# A nanobody against a MarR family regulator

The target is a MarR family DNA-binding transcriptional regulator from Streptosporangiales. Everything said here about structures and binding is computed, not measured.

Target sequence: MTIRPEEDAERIRAGLGRELGGRLGTGVVLFHSAIAERLGINVTDWRCLEILLRTGPANPTRLAQHTGMSSAAIAQILGRLERAGLIVRRPDPSDGRRTLVHPISDPERDRELSEAFAGLARRVADLTSSFSEDQLAAIAAFMTGLADIMESEAAALRRGRPTGR

Starting nanobody: QVQLQESGGGLVQAGGSLRLSCAASGRIFSDYVMGWFRQAPGTEREFVAAINWKDGSTYYADSVKGRFTISIDKAKNTVYLQMNSLKPEDTAVYYCAAGRDYFGEPFYSYWGQGTQVTVSS

Modelled complex:
Amino acid sequence: MTIRPEEDAERIRAGLGRELGGRLGTGVVLFHSAIAERLGINVTDWRCLEILLRTGPANPTRLAQHTGMSSAAIAQILGRLERAGLIVRRPDPSDGRRTLVHPISDPERDRELSEAFAGLARRVADLTSSFSEDQLAAIAAFMTGLADIMESEAAALRRGRPTGR
Amino acid sequence: QVQLQESGGGLVQAGGSLRLSCAASGRIFSDYVMGWFRQAPGTEREFVAAINWKDGSTYYADSVKGRFTISIDKAKNTVYLQMNSLKPEDTAVYYCAAGRDYFGEPFYSYWGQGTQVTVSS
């Protein structure tokens, strides 16, 4: 027995998977790599800076937890960001034995980020303008759920898995 | 080039109110978002509220909706957080932040030093 609606849904789901695993995934990486290049840092450095910009000053231990990276790797990243003038370290007011890493704003760097994201934002706004409110709600729910899945799976991979499956 | 200074924190009884102020020195660009974050001991800093400098659109964390109100006074270069119906869970250091919103989420490049709010039961 052939059920056309079931086949169509399966085809649609497969198409979503191909875009996520292929072109969209590559595009996101390329976009963030291009941002990092404009800032004169590598993409891993940019990802750490982005955490600070979006969620605020943090100590290096918290950054290691957020990224799943070793403290040695975080120290190297923070050294590069400091040399690039993108962060500064200050004593943690709640615990003077610790430091907080603060992002630095600079008009030229703000301009670089503004230019990079403004073009993307305009293009995405144009894309979404053809969808109904109900369609946008469905897309938003999917994107949110997918982001949660990707974050969870990335964290699991960084923690490693026992050998023997 | 923007410096942020919070004030208005203190000790208050549960159910009470406080108004926090954040004075900005330096240039606030029209495309900036101003925000409030808070951090209790042993926790991550969490978003509380934000306001778009240009059009006054506001955003709130679910935990504070209906109790907190963010507002701006452009003439004084100041953002406010009116906190009503305070709960012990609201006890934290409150931080003012400023930055640009480029893609649905602000980059907060400027942060204040924080002001302590303590809500006693």

Numbering runs sequentially along each chain, not by an antibody scheme.

The starting design binds mainly through its CDR3 loop. Binder Tyr102 and Phe103 lie along the target helix bearing Leu113, Phe117 and Val124, while binder Phe107 sits among target Trp46, Glu50, Leu53, Arg54, Leu113 and Phe117. Binder Glu105 forms a salt bridge with target Arg54, and binder Tyr108 makes a backbone hydrogen bond with target Leu53. The framework rests against target Pro57 and Arg62.

## CDR3 beside target Leu53 and Arg54

With tyrosine in place of binder Glu105 and leucine in place of Tyr108, predicted association is strongly disfavored relative to the start. No reliable pose emerges. Tyrosine cannot keep the salt bridge to target Arg54, but either substitution could be responsible.

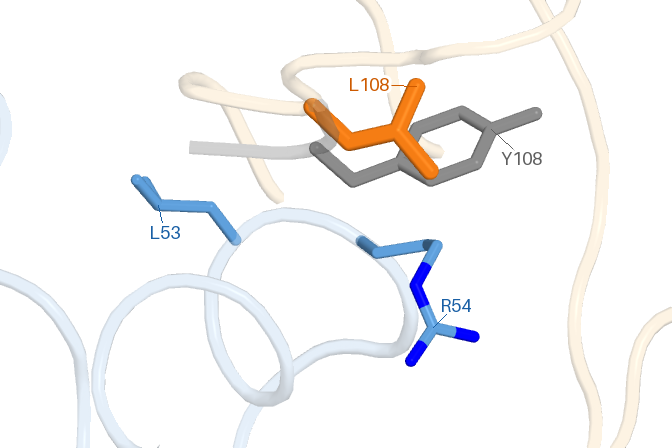
Leucine replacing binder Tyr108 near target Leu53 and Arg54, with the old side chain gray, the new one orange and the target blue. Throughout, dashed lines are the polar contacts of just the one model drawn; only those that persist from model to model count as bonds in the text.

Predicted engagement falls sharply with aspartate in place of binder Tyr108 and tryptophan in place of Ser109. The model cannot place this nanobody with confidence. A charge replaces a ring beside target Leu53 and bulk arrives beside target Ser105, and either may be a poor fit.

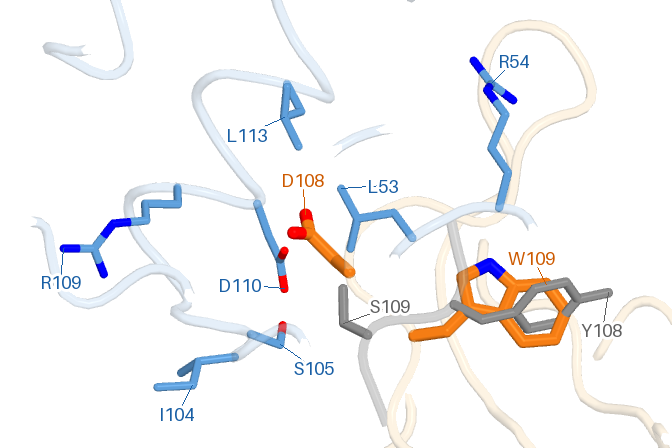
Binder Asp108 and Trp109, laid onto the earlier pose, near target Leu53, Arg54, Ser105 and Asp110.

Judged against the start, methionine in place of binder Pro106 and phenylalanine in place of Ser109 leave predicted binding about the same. Methionine, like proline, only grazes the target. Phenylalanine adds contact with target Leu53, Asp110 and Leu113, but binder Tyr102 loses its hydrogen bond and Phe103 leaves target Leu120, perhaps cancelling the gain.

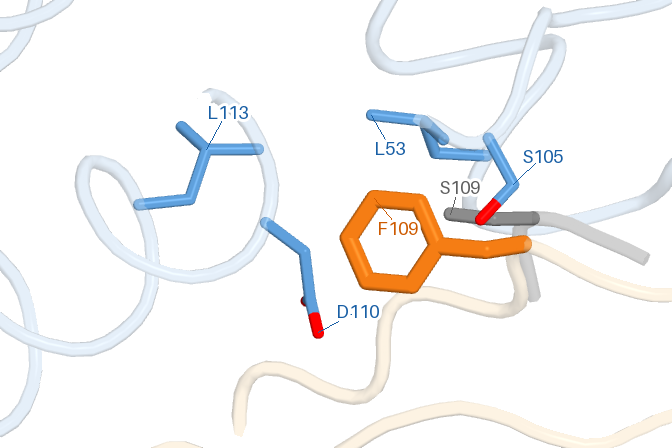
Phenylalanine replacing binder Ser109 among target Leu53, Ser105, Asp110 and Leu113.

The design with threonine in place of binder Phe107 and phenylalanine in place of Tyr108 is predicted to grip far less tightly than the start. Its pose is uncertain. Short, polar threonine probably cannot fill the largely hydrophobic pocket between target Trp46 and Phe117.

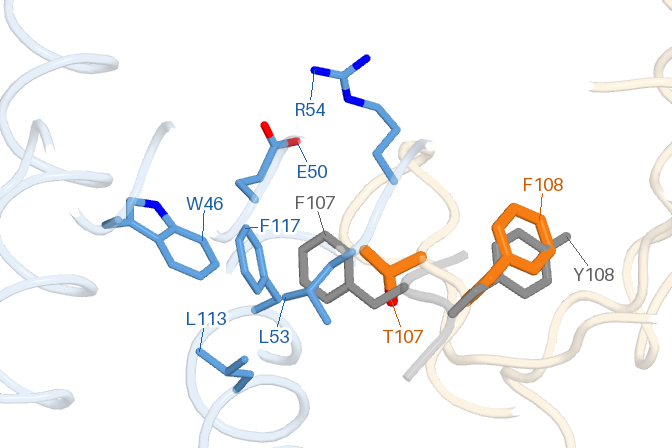
Binder Thr107 and Phe108 near target Trp46, Leu53, Arg54 and Phe117.

With aspartate in place of binder Glu105 and methionine in place of Phe107, predicted association is favored over the start. Aspartate keeps the salt bridge and adds a backbone hydrogen bond to target Arg54. Flexible, nonpolar methionine still meets target Trp46, Leu53, Arg54 and Phe117. Both carry forward in the best design so far.

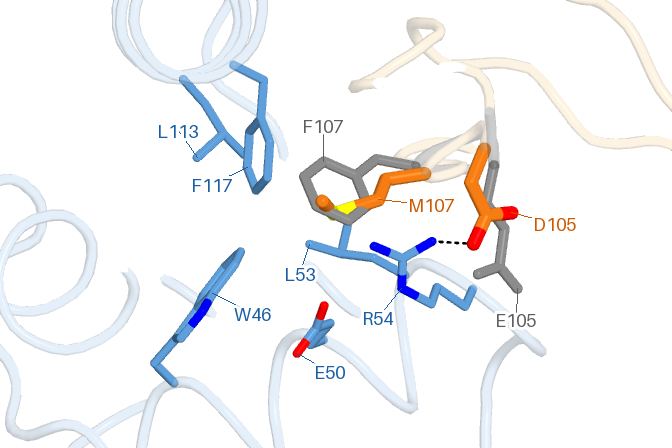
Binder Asp105 and Met107 near target Trp46, Leu53, Arg54 and Phe117.

Predicted engagement strengthens with glycine in place of binder Asp105 and tryptophan in place of Tyr108. The salt bridge disappears, yet the backbones of binder residues 103, 104 and 105 now all hydrogen-bond to target Arg54, possibly because glycine lets the loop wrap around it. Tryptophan keeps the bond to target Leu53 and also lies against that arginine. This becomes the best design so far.

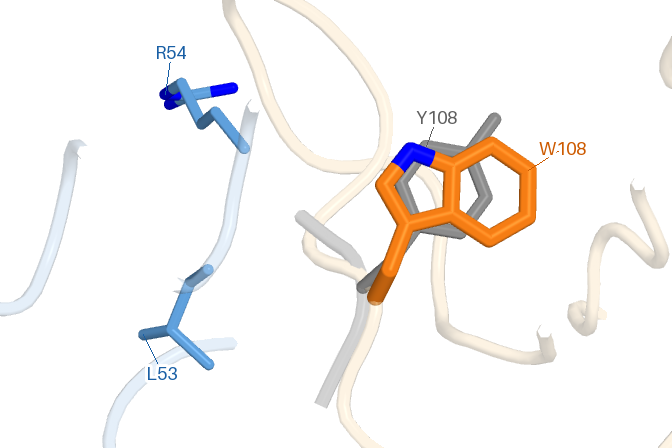
Tryptophan replacing binder Tyr108 beside target Leu53 and Arg54.

## CDR3 and the helix around target Phe117

Judged against the best design so far, glutamine in place of binder Gly104 and asparagine in place of Tyr110 diminish predicted binding. Glutamine reaches target Arg54 and Phe117, but binder Phe103 loses its bond to that arginine. Asparagine also drops the tyrosine's hydrogen bond to target Asp110, so the cost could come from either site.

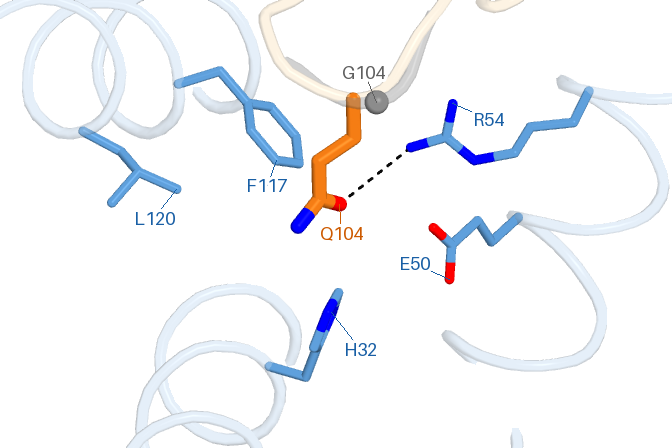
Glutamine replacing binder Gly104 near target Glu50, Arg54 and Phe117.

The design with glycine in place of binder Arg100 and histidine in place of Phe103 is expected to hold far less tightly. No dependable pose is found. The arginine had only brushed target Asp110, whereas the phenylalanine covered target Phe117, Leu120, Ala121 and Val124, a greasy patch that probably suits polar histidine poorly.

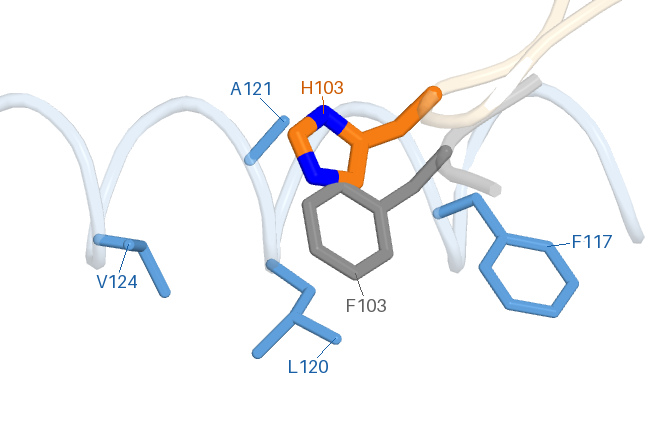
Histidine replacing binder Phe103 near target Phe117, Leu120, Ala121 and Val124.

With valine in place of binder Tyr102 and phenylalanine in place of Trp108, predicted association is on par with the best design so far. Valine retains target Ser114 and Phe117 but gives up Leu113 and the hydrogen bond to Asp110. Phenylalanine keeps the backbone bond to target Leu53, and its acceptance here suggests that Thr107 was the earlier liability. Neither substitution is kept.

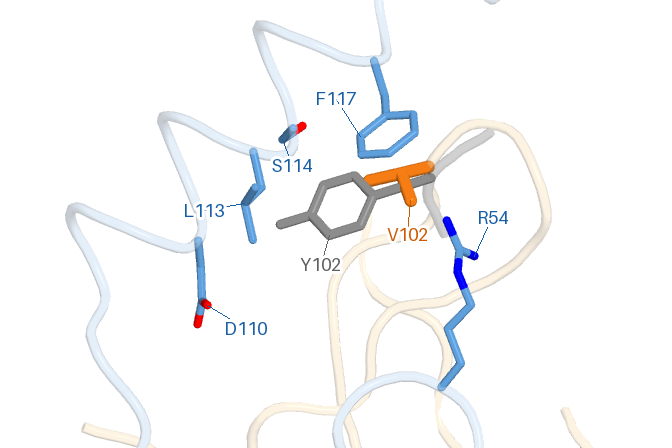
Valine replacing binder Tyr102 near target Leu113, Ser114 and Phe117.

Predicted engagement drops steeply with methionine in place of binder Tyr102 and alanine in place of Met107. The complex has no trustworthy pose. Alanine would leave the pocket by target Trp46 mostly empty, although methionine's share of the loss is unknown.

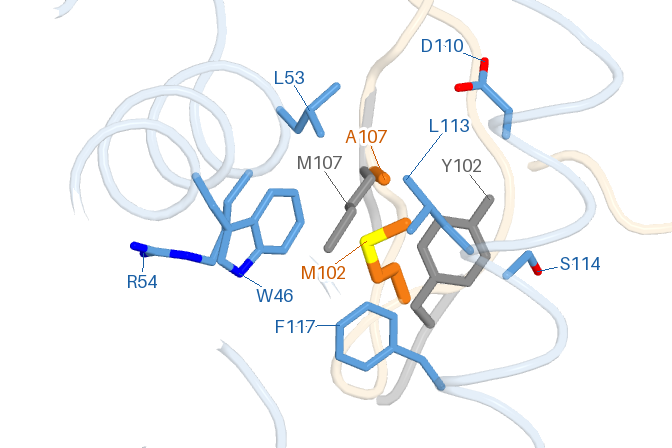
Binder Met102 and Ala107 near target Trp46, Leu53, Leu113 and Phe117.

Judged against the best design so far, tryptophan in place of binder Tyr102 and tyrosine in place of Met107 greatly reduce predicted binding. Tryptophan keeps the helix packing without the bond to target Asp110, while tyrosine occupies the pocket and hydrogen-bonds to target Glu50 and Arg54. These contacts do not explain so large a loss.

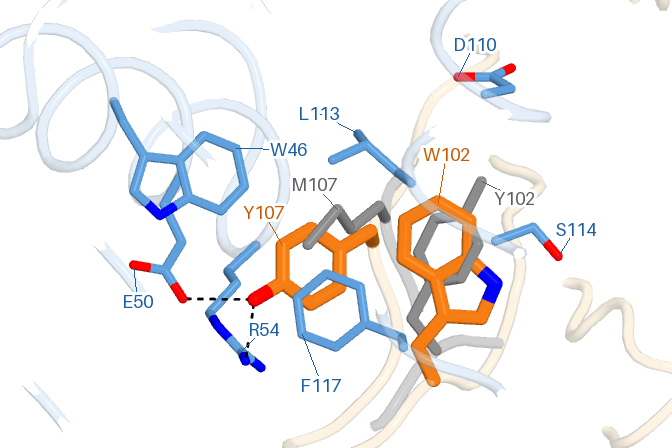
Binder Trp102 and Tyr107 near target Glu50, Arg54, Leu113 and Phe117.

The design with methionine in place of binder Phe103 and glutamate in place of Gly104 is predicted to grip less tightly. Residue 103 loses target Phe117 and its backbone bond to Arg54. Glutamate pairs with that arginine but also approaches target Glu50, where repulsion may offset the salt bridge.

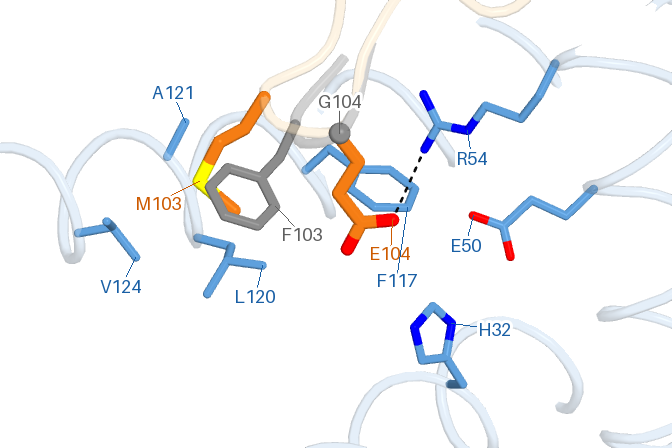
Binder Met103 and Glu104 near target Glu50, Arg54, Phe117 and Leu120.

With tryptophan in place of binder Phe103 and lysine in place of Gly105, predicted association is heavily disfavored. Tryptophan misses target Phe117, and of the three binder residues bonding to target Arg54 through their backbones, only 105 still does. Extra bulk, or a positive charge near the arginine, may unsettle the loop.

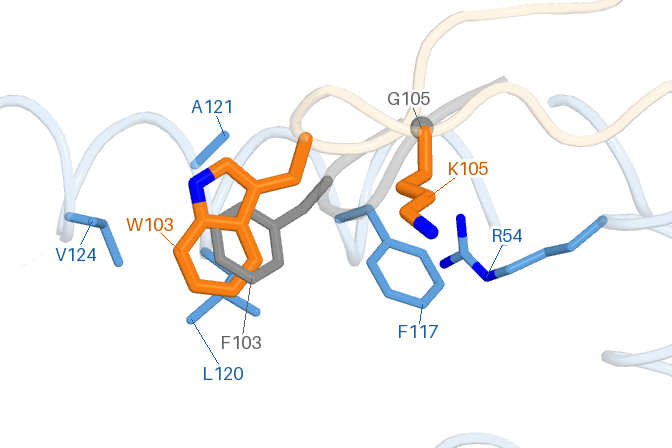
Binder Trp103 and Lys105 near target Arg54, Phe117 and Val124.

Predicted engagement weakens with leucine in place of binder Tyr102 and histidine in place of Phe103. Leucine trades target Asp110 and Ser114 for Arg54. Histidine loses target Leu120, Val124 and the backbone bond to Arg54, again suggesting a poor match for this patch.

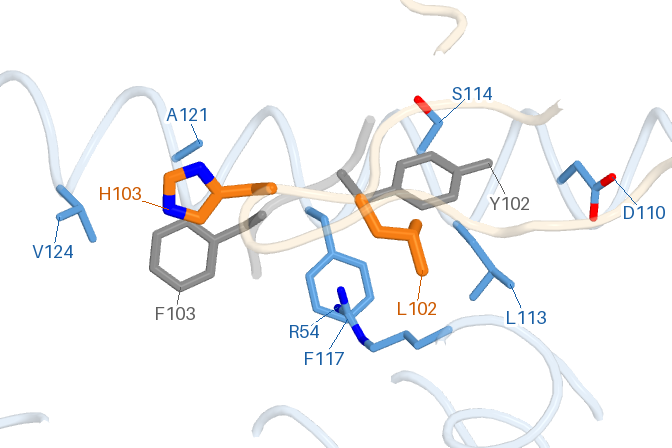
Binder Leu102 and His103 near target Arg54, Leu113, Phe117 and Ala121.

## The CDR3 turn, its flanks and CDR2

Judged against the best design so far, tyrosine in place of binder Gly105 and arginine in place of Ser109 sharply lower predicted binding. The pose is unresolved. Tyrosine may crowd the turn around target Arg54, and arginine replaces a serine that hydrogen-bonded to target Asp110.

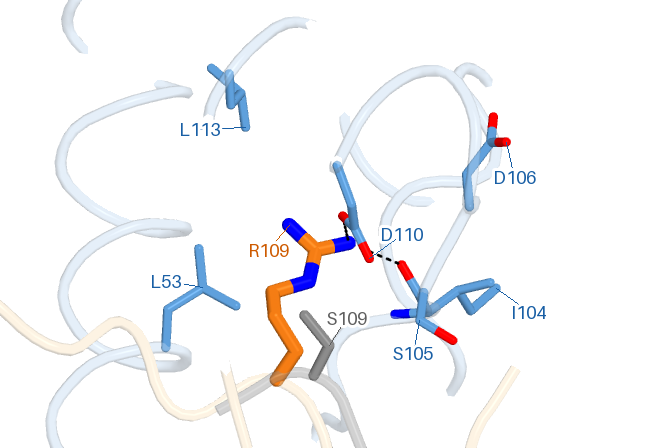
Arginine replacing binder Ser109 near target Leu53, Ser105 and Asp110.

The design with arginine in place of binder Asn52 and isoleucine in place of Tyr102 is predicted to grip more tightly. Residue 52, in CDR2, has no lasting target contact before or after. Isoleucine loses the hydrogen bond but covers target Leu113, Ser114 and Phe117 with a compact, nonpolar side chain. Binder Gln39 and Glu44 gain hydrogen bonds to target Asp92 and Asn59, which hints at a slight reseating. The pair carries forward, with neither earning sole credit.

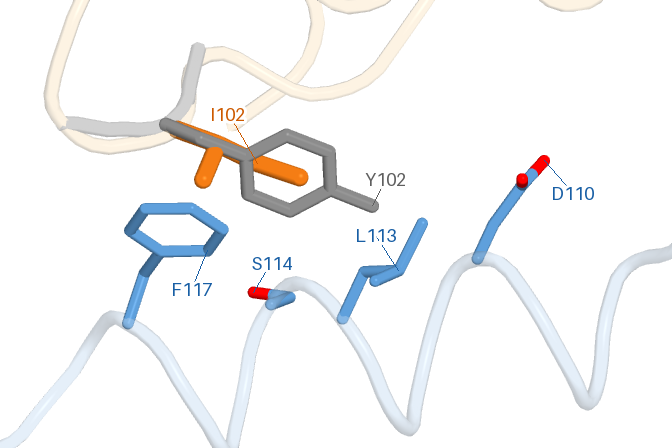
Isoleucine replacing binder Tyr102 near target Asp110, Leu113, Ser114 and Phe117.

With leucine in place of binder Gly105 and asparagine in place of Pro106, predicted association falls far below that of the best design so far. Leucine touches target Arg54 and Phe117, and asparagine hardly meets the target. Binder residues 103 and 105 lose their backbone bonds to Arg54 and the two new framework bonds vanish, suggesting a reshaped turn.

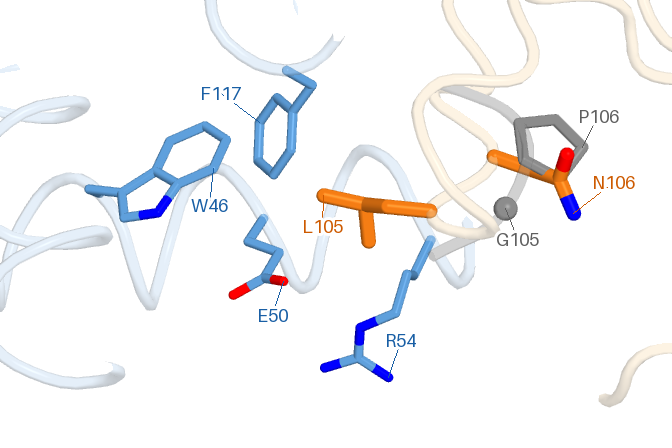
Binder Leu105 and Asn106 near target Trp46, Glu50, Arg54 and Phe117.

## What this target wants

The best design overall carries Arg52, Ile102, Gly105, Met107 and Trp108. It is predicted to bind far better than the start, with a confidently modelled interface.

Final nanobody: QVQLQESGGGLVQAGGSLRLSCAASGRIFSDYVMGWFRQAPGTEREFVAAIRWKDGSTYYADSVKGRFTISIDKAKNTVYLQMNSLKPEDTAVYYCAAGRDIFGGPMWSYWGQGTQVTVSS

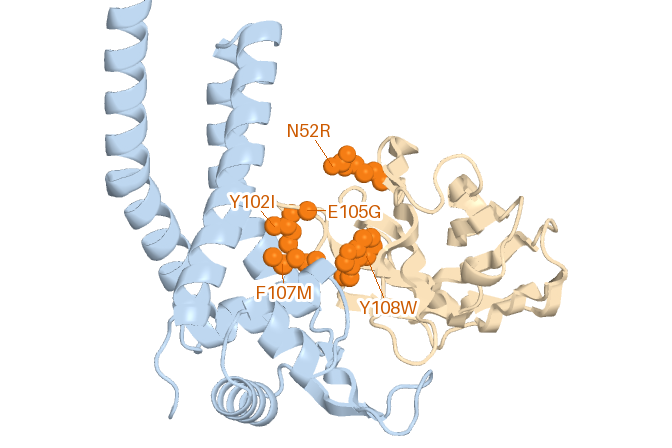
The final complex, with the target pale blue, the binder pale orange and side chains that differ from the start as orange spheres.

The predictions favor hydrophobic anchors flanking a loop whose backbone embraces target Arg54. Because substitutions come in pairs, preferences at single positions remain inferences.

On the binder, Phe103 suits the patch from target Phe117 to Val124, and methionine or phenylalanine at 107 fills the pocket by target Trp46. Position 102 accepts isoleucine, valine or tyrosine. Glycines at 104 and 105 accompany the fullest backbone bonding to target Arg54, and an aromatic residue at 108 suits the backbone pairing with target Leu53. Framework Gln39, Glu44, Arg45 and Trp111 support the edge.

The predictions disfavor designs with threonine, alanine or tyrosine at binder 107, histidine, methionine or tryptophan at 103, glutamine or glutamate at 104, and tyrosine, lysine or leucine at 105. An added salt bridge or hydrogen bond is no assurance of stronger predicted binding, especially when the backbone hold on target Arg54 is lost.